Researcher: The target is a 3-hydroxyacyl-CoA dehydrogenase family protein from Methylobacterium: MVAAMADLVRGLGQVPIVLKRFIPGYVANRIQQAISAEVFRLLGEGVAAPRDIDDAIIHGLSLRIPILGHLAKADFTGLELTQRALANGSYAPPPPRTRSETLDALCAEGRIGVMAGKGYFDWGGRPPEELFRERDRKLLALKAAMAGIGRMEGT

The starting antibody Fv, numbered sequentially along each chain, is: VH: EVKLVESGGGLVQPGGSLRLSCATSGFTFEYYWMAWVRQPPGKALEWLAFIGDSDNNYTTDYSASVKGRFTISRDNSQSILYLQMNTLRAEDSATYYCARQLSAKSPMRYWGQGTLVTVSA VL: QVLMTQTPLSLPVSLGDQASISCRSSQSLLHSNGINYLEWYLQKPGQSPKLLIYKASNRASGVPDRFSGSGSGTDFTLKISRVEAEDLGVYYCFQSLHSPNTFGGGTKLEIK

This is the structural model for those sequences.
């Protein structure tokens, strides 16, 4: 199977390997883009500050995700309830956008992220490598805890 | 303590293939950009490729010298970086290093020890 | 691709001397955000490269203050104010702004 050359054989064994590796990353990125679109709308409407948005995500959304993901969580809610909510049409996604006034203003001020010491937030003049190290320490501790807790999976 | 360890180097004939691995530990691999750099014996460092993190959809870039022949990839579940090297030539003989970057355009702060590849008939 | 030209190719020094190494790029390394994406690395004999300077002038953690980087645009300089034996090796400049990223050819710092 010289699908070892990714484009050597667009043949048969290559498709499953490429799809699995590429598709999972593509799926997660598309979901993240949808989250970002709503976050841009919330920021643009001035309803919530960046800290308030992140608090809502951390405390209101994220706890179930590592255990269940999104679809298993929906099974716990009940799919008929989800079906009815969708048919109701009370939520409209934000329109497509190519600009964010909030993001443009931040970038114009040089607030381009951790590597610049500031973005949506100020990072206290701390060296970027120290911030990344602190993030790693916390994420590795969380990964270890999740390994002990485990996921819930259907078949 | 960030650790990077290359393996998979060795002797290979021209036209052959080889896959290098870079085993990593001590950091959240999936959230970092990774790079490959090589150095032919007695010669300068040559940047080869990078691969971005999950937030950047694993975007890649390659030097002209290896584009089309080499493929950078990553397995985030095992925290391993790979370099698939095809259609090897004598001028590909070098020590191959993996390196970690914080993000796009950030420096290669941590390096492995290198693994030697020799392409010889 | 961006050509990175280092001078001199070899720099013999006595211990305690000041050393100065030049790097010129064929394209500007100054981004519109005000950052120069220019790095300096040292490779000691038998070792992996080690980061010294990033963003043209920022010392990496653990790098002695006798190392300093300067310059902007297309011309950059690494200075060592007082060379010590541990500073001997090959110095490389590197640009990370333009695709593909490129190293300079190296400058060997050696005892006179």
């Amino acid at each position: 199977m010289v699908a070892a050359m990714a484009d050597l054989v667009r043949g048969l064994g290559q498709v499953p390997i490429v799809l699995k590796r590429f598709i999972p990353g593509y799926v997660a990125n598309r979901i993240q883009q949808a989250i970002s679109a709503e976050v841009f709308r919330l920021l643009g409407e001035g309803v919530a500050a960046p800290r308030d948005i992140d608090d809502a995500i951390i405390h209101g959304l994220s706890l179930r995700i590592p255990i269940l993901g999104h679809l298993a969580k929906a099974d716990f809610t009940g799919l008929e309830l989800t079906q009815r909510a969708l048919a109701n049409g009370s939520y409209a996604p934000p329109p497509p956008r190519t600009r964010s006034e909030t993001l443009d203003a931040l970038c114009a001020e040089g607030r381009i992220g951790v590597m610049a010491g500031k973005g949506y937030f100020d990072w206290g003049g701390r060296p970027p490598e120290e911030l990344f190290r602190e993030r790693d320490r916390k994420l590795l501790a969380l990964k270890a805890a999740m390994a002990g807790i485990g996921r819930m999976e259907g078949t | 303590e960030v650790k990077l360890v290359e393996s998979g180097g060795g002797l290979v004939q021209p036209g052959g293939s080889l896959r290098l691995s870079c085993a990593t530990s001590g950091f959240t691999f999936e959230y970092y950009w990774m790079a490959w750099v090589r150095q032919p014996p007695g010669k300068a460092l040559e940047w080869l490729a990078f691969i971005g993190d999950s937030d950047n959809n694993y975007t890649t870039d390659y030097s002209a010298s290896v584009k089309g022949r080499f493929t950078i990839s990553r397995d985030n579940s095992q925290s391993i970086l790979y370099l698939q090297m095809n259609t090897l030539r004598a001028e590909d003989s070098a020590t191959y290093y993996c390196a970690r970057q914080l993000s796009a355009k950030s420096p290669m702060r941590y390096w492995g020890q290198g693994t030697l590849v020799t392409v010889s008939a | 691709q961006v050509l990175m030209t280092q001078t001199p190719l070899s720099l013999p020094v006595s211990l305690g001397d000041q050393a100065s190494i030049s790097c010129r790029s064929s394209q500007s390394l100054l981004h519109s955000n005000g950052i120069n994406y220019l790095e300096w690395y040292l490779q000691k004999p038998g070792q992996s490269p080690k980061l010294l300077i990033y963003k043209a002038s920022n010392r990496a953690s653990g790098v002695p203050d006798r190392f300093s980087g300067s310059g902007s645009g297309t011309d950059f300089t690494l200075k060592i104010s007082r060379v010590e034996a541990e500073d001997l090796g090959v110095y490389y400049c590197f640009q990370s702004l333009h695709s593909p990223n490129t190293f300079g050819g190296g400058t060997k710092l050696e005892i006179k």

Modeller: All structures and binding outcomes here are computed predictions, not measurements.

Researcher: What comes of heavy Thr28 to Lys in CDR-H1 with heavy Tyr58 to Val in CDR-H2?

Modeller: Predicted affinity falls sharply. Thr28 hydrogen-bonds to target Asp136 and rests against Leu139 and Leu140, while Tyr58 meets target Gly25. The variant cannot be placed reliably, so neither substitution can be singled out. The starting design remains the parent.

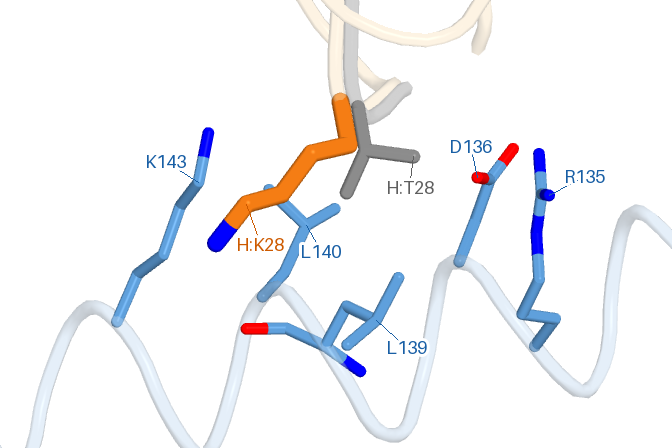
Heavy Thr28 to Lys, overlaid on the parent's pose near target Asp136, Leu139 and Leu140, with the old side chain gray, the new orange and target residues blue. In every panel, a dashed line is a polar contact in that particular model; the discussion ignores those that don't recur across predictions.

Researcher: And heavy Asp55 to Leu in CDR-H2 with heavy Tyr110 to Arg in CDR-H3?

Modeller: Computed binding goes down steeply. In the parent, Asp55 grazes target Asn29 and Gln32, and Tyr110 hydrogen-bonds to target Glu129. Arginine could in principle pair with that glutamate, but no dependable pose shows what either replacement does.

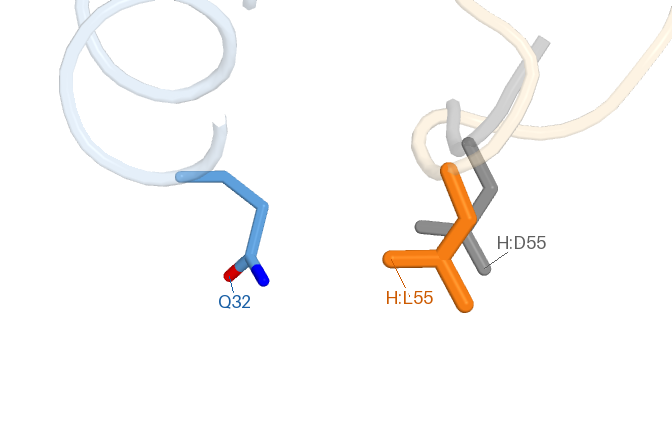
Heavy Asp55 to Leu beside target Gln32.

Researcher: What about heavy Phe27 to Tyr and Tyr32 to Asp, both in CDR-H1?

Modeller: The modelled interface deteriorates. Phe27 only brushes the target, whereas Tyr32 lies against target Phe132 and hydrogen-bonds to Asp136. The new pose is uncertain, but replacing that ring with an acid beside another acid is plausibly unfavorable.

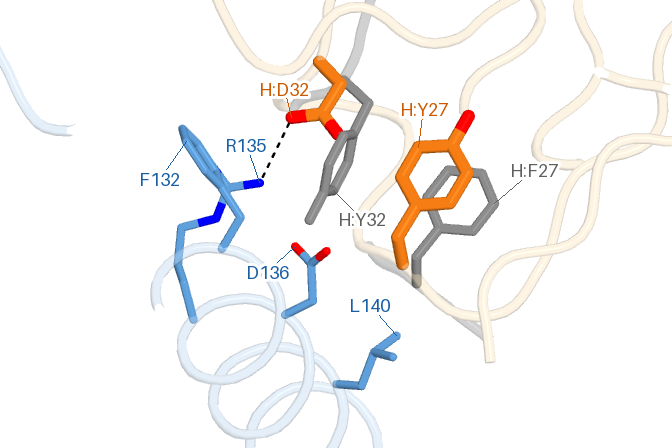
Heavy Tyr32 to Asp and Phe27 to Tyr near target Phe132, Asp136 and Leu140.

Researcher: The next step pairs heavy Ser54 to Phe with Tyr58 to Asp in CDR-H2.

Modeller: Predicted affinity rises greatly, and this becomes the parent. Ser54 has no stable contact, but Phe54 settles against target Ala28. Asp58 gives up the tyrosine's contact with target Gly25. Covering a small nonpolar helix residue with a ring may explain the gain, though the substitutions come together.

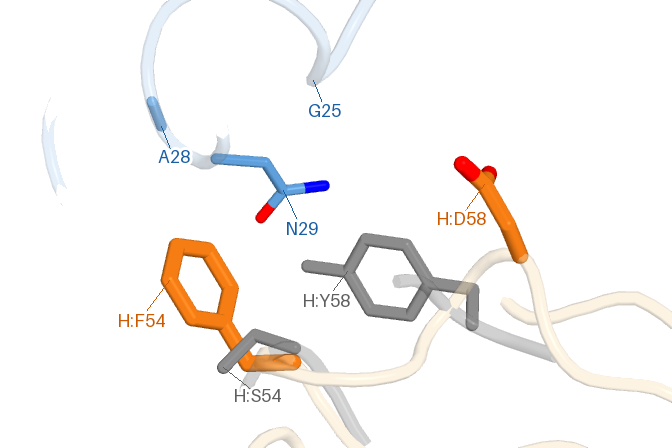
Heavy Ser54 to Phe and Tyr58 to Asp near target Gly25, Ala28 and Asn29.

Researcher: How do heavy Phe27 to Glu and, in CDR-H3, heavy Arg100 to Leu fare?

Modeller: The modelled interface deteriorates badly. Glu27 gains a backbone hydrogen bond to target Lys143, but leucine cannot keep Arg100's salt bridge to target Asp136. The pose shifts, and heavy Thr28 loses its backbone bond to Asp136 and its contact with target Leu139.

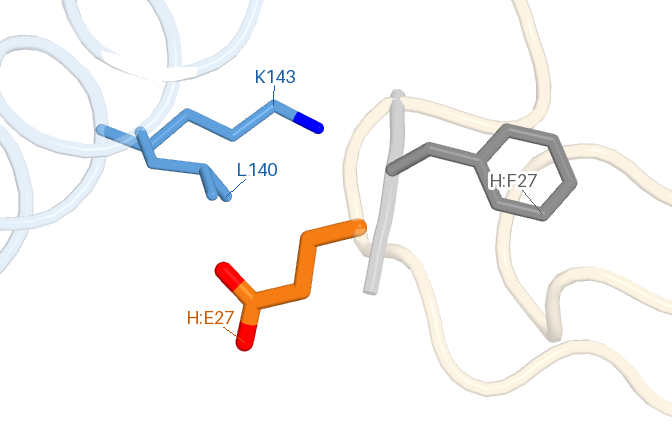
Heavy Phe27 to Glu near target Leu140 and Lys143, with the parent overlaid on the new pose.

Researcher: And heavy Asp55 to Gln with Asn57 to Ser, in CDR-H2?

Modeller: Predicted affinity falls a long way. In this parent Asp55 hydrogen-bonds to target Gln32; Gln55 makes a backbone bond to target Asn29 instead, and Ser57 loses a faint contact with Asn29. Elsewhere, target Asp136 loses heavy Thr28's backbone bond and heavy Arg100's salt bridge, suggesting the disturbance spreads.

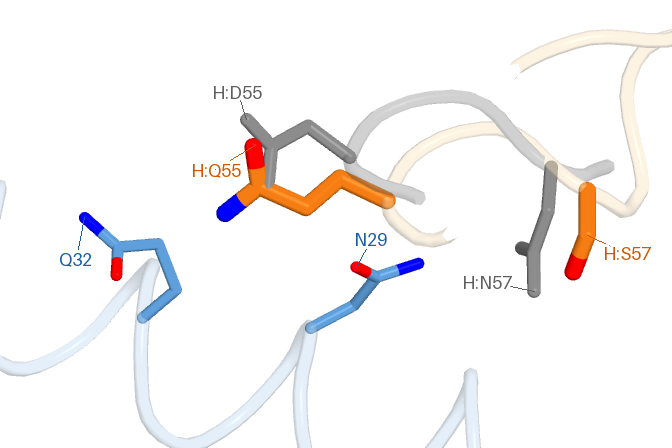
Heavy Asp55 to Gln and Asn57 to Ser beside target Asn29 and Gln32.

Researcher: What follows from heavy Tyr32 to Pro with heavy Leu102 to Ile in CDR-H3?

Modeller: Computed binding goes down sharply. Both original residues lean on target Phe132, and Leu102 also meets target Met115. Proline removes the ring and constrains the backbone, which may hurt, but there is no trustworthy pose to check.

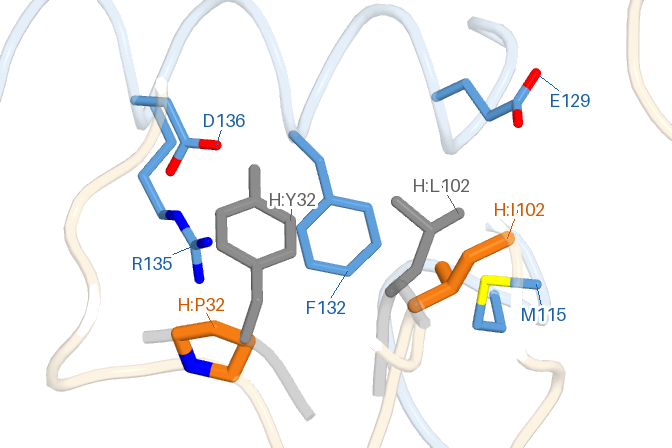
Heavy Leu102 to Ile and Tyr32 to Pro around target Met115, Phe132 and Asp136.

Researcher: At the same positions, what about heavy Tyr32 to Phe and Leu102 to Asp?

Modeller: Predicted affinity is about level, so the parent stays. Phe32 loses the tyrosine's hydrogen bonds but still touches target Asp136; Asp102 keeps target Phe132 but leaves Met115. Heavy Arg100's salt bridge also goes. New packing, by heavy Thr28 on target Asp136 and Lys143 and by light Asn33 on target Ile112, may compensate.

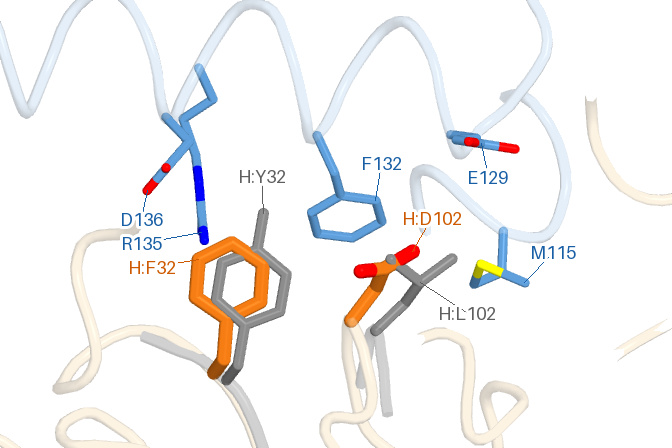
Heavy Tyr32 to Phe and Leu102 to Asp around target Met115, Phe132 and Asp136.

Researcher: Next is heavy Thr28 to Leu with heavy Ser106 to Trp in CDR-H3.

Modeller: The modelled interface deteriorates. Trp106 reaches target Met115 and Pro128, where serine only skims Met115. Leu28 keeps the nonpolar contacts but loses threonine's hydrogen bonds to target Asp136. Salt bridges from heavy Glu30 to target Lys143 and heavy Arg100 to Asp136 also break. The added packing apparently cannot repay these polar losses.

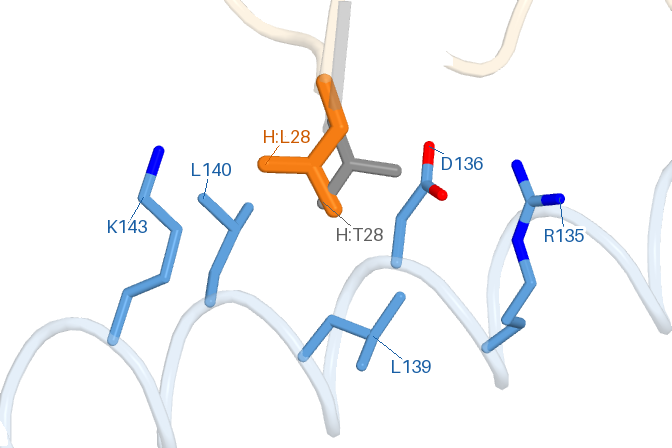
Heavy Thr28 to Leu beside target Asp136, Leu139 and Leu140.

Researcher: And heavy Phe27 to Lys with heavy Arg109 to Met in CDR-H3?

Modeller: Computed binding goes down. Lys27 gains packing against target Leu140 and a backbone bond to Lys143. Met109 still meets target Glu129 but, being neutral, loses arginine's salt bridge. Heavy Thr28 and Arg100 again lose bonds to target Asp136, which may contribute.

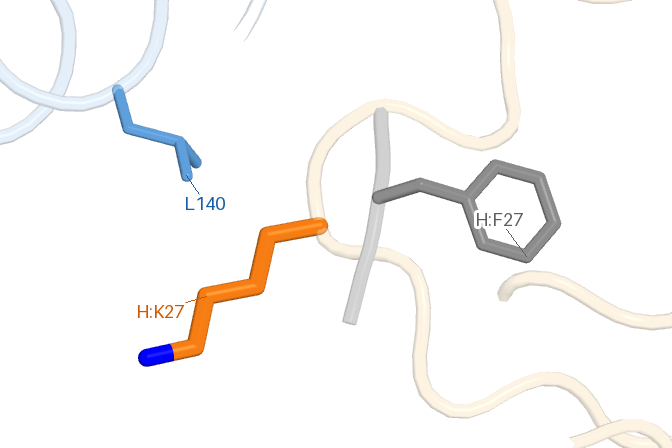
Heavy Phe27 to Lys near target Leu140, with the parent overlaid on the new pose.

Researcher: What about heavy Gly26 to Glu in CDR-H1 with heavy Asp55 to Thr?

Modeller: Predicted affinity falls steeply. Glu26, like glycine, hardly reaches target Leu140, while Thr55 loses the hydrogen bond to target Gln32. Heavy Thr28's backbone bond and Arg100's salt bridge to target Asp136 also disappear. Aspartate may be the better acceptor for Gln32's amide, though no step isolates it.

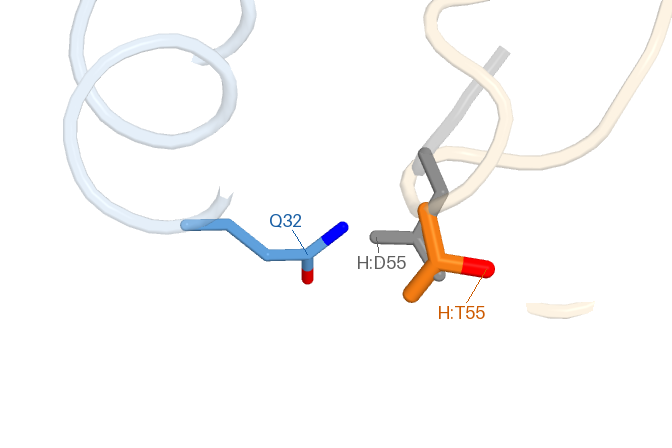
Heavy Asp55 to Thr beside target Gln32.

Researcher: How about heavy Gly26 to Asn with heavy Ser103 to Met in CDR-H3?

Modeller: Computed binding goes up, and both substitutions are kept. Asn26 merely grazes target Asp136. Met103 lies against target Met115 and Phe132, where serine only brushes Met115, so a longer nonpolar side chain probably suits this patch. Heavy Leu102 moves from Met115 to target Pro128, and heavy Arg100 takes over Arg109's salt bridge to target Glu129.

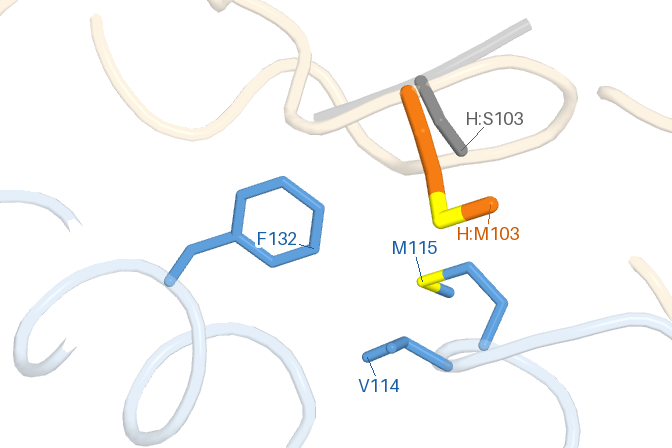
Heavy Ser103 to Met near target Val114, Met115 and Phe132.

Researcher: And heavy Phe54 to Gly with Arg109 to Ala?

Modeller: The modelled interface deteriorates severely. Gly54 loses the ring's packing against target Ala28 and the backbone bond to Asn29. Ala109 makes no lasting contact, but Arg109 now only skims target Glu129, so losing Phe54 is the likelier cause.

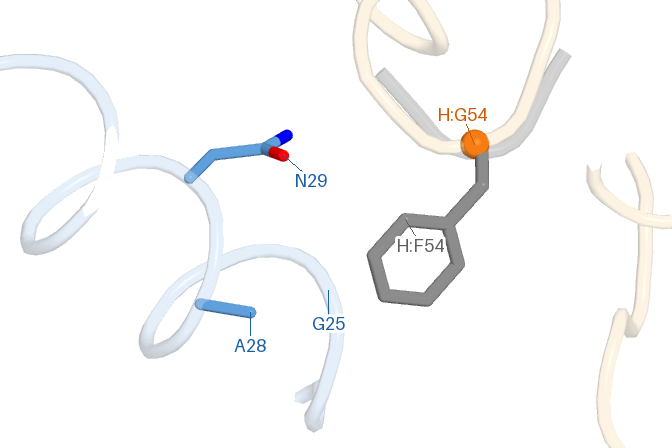
Heavy Phe54 to Gly near target Gly25, Ala28 and Asn29.

Researcher: What comes of heavy Tyr32 to Trp with Arg109 to Thr?

Modeller: The modelled interface improves, giving a new parent. Trp32 keeps the packing against target Phe132 and Asp136, and hydrogen-bonds to Asp136 instead of Phe132's backbone. Thr109 sits against target Glu129, although heavy Arg100 loses its salt bridge there. A large ring bearing a hydrogen-bond donor plausibly fits this helix face, but either substitution could be responsible.

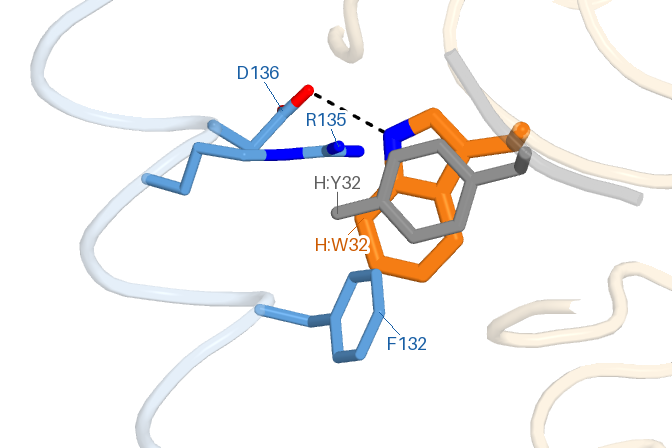
Heavy Tyr32 to Trp beside target Phe132, Arg135 and Asp136.

Researcher: Which design is best overall?

Modeller: This one, with predicted affinity far above the start. It carries heavy Gly26 to Asn, Tyr32 to Trp, Ser54 to Phe, Tyr58 to Asp, Ser103 to Met and Arg109 to Thr: VH: EVKLVESGGGLVQPGGSLRLSCATSNFTFEYWWMAWVRQPPGKALEWLAFIGDFDNNDTTDYSASVKGRFTISRDNSQSILYLQMNTLRAEDSATYYCARQLMAKSPMTYWGQGTLVTVSA VL: QVLMTQTPLSLPVSLGDQASISCRSSQSLLHSNGINYLEWYLQKPGQSPKLLIYKASNRASGVPDRFSGSGSGTDFTLKISRVEAEDLGVYYCFQSLHSPNTFGGGTKLEIK

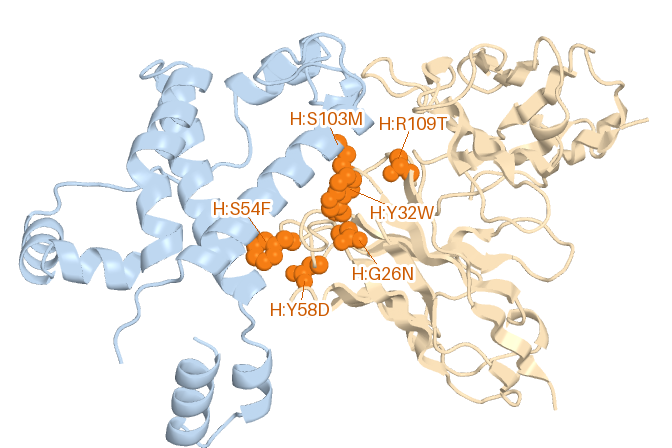
The final complex, target pale blue and binder pale orange, with substituted side chains as orange spheres.

Researcher: What does this target want from a binder?

Modeller: Along the target helix from Phe132 to Lys143, the predictions favor a small hydrogen-bonding residue at heavy 28 and an aromatic at heavy 32, both engaging Asp136, plus an acid at heavy 30 facing Lys143. They favor a ring at heavy 54 over target Ala28, aspartate at heavy 55 for target Gln32, and a flexible nonpolar side chain at heavy 103 against target Met115 and Phe132. Heavy Leu102 and light Tyr54 and Lys55 surround that patch, while heavy 109 needs no positive charge.

They disfavor stripping the rings from heavy 32 or 54, replacing heavy Phe27 or Asp55, and trading heavy Thr28's hydrogen bonds for bulk. Since the substitutions come in pairs, each single-position preference remains an inference.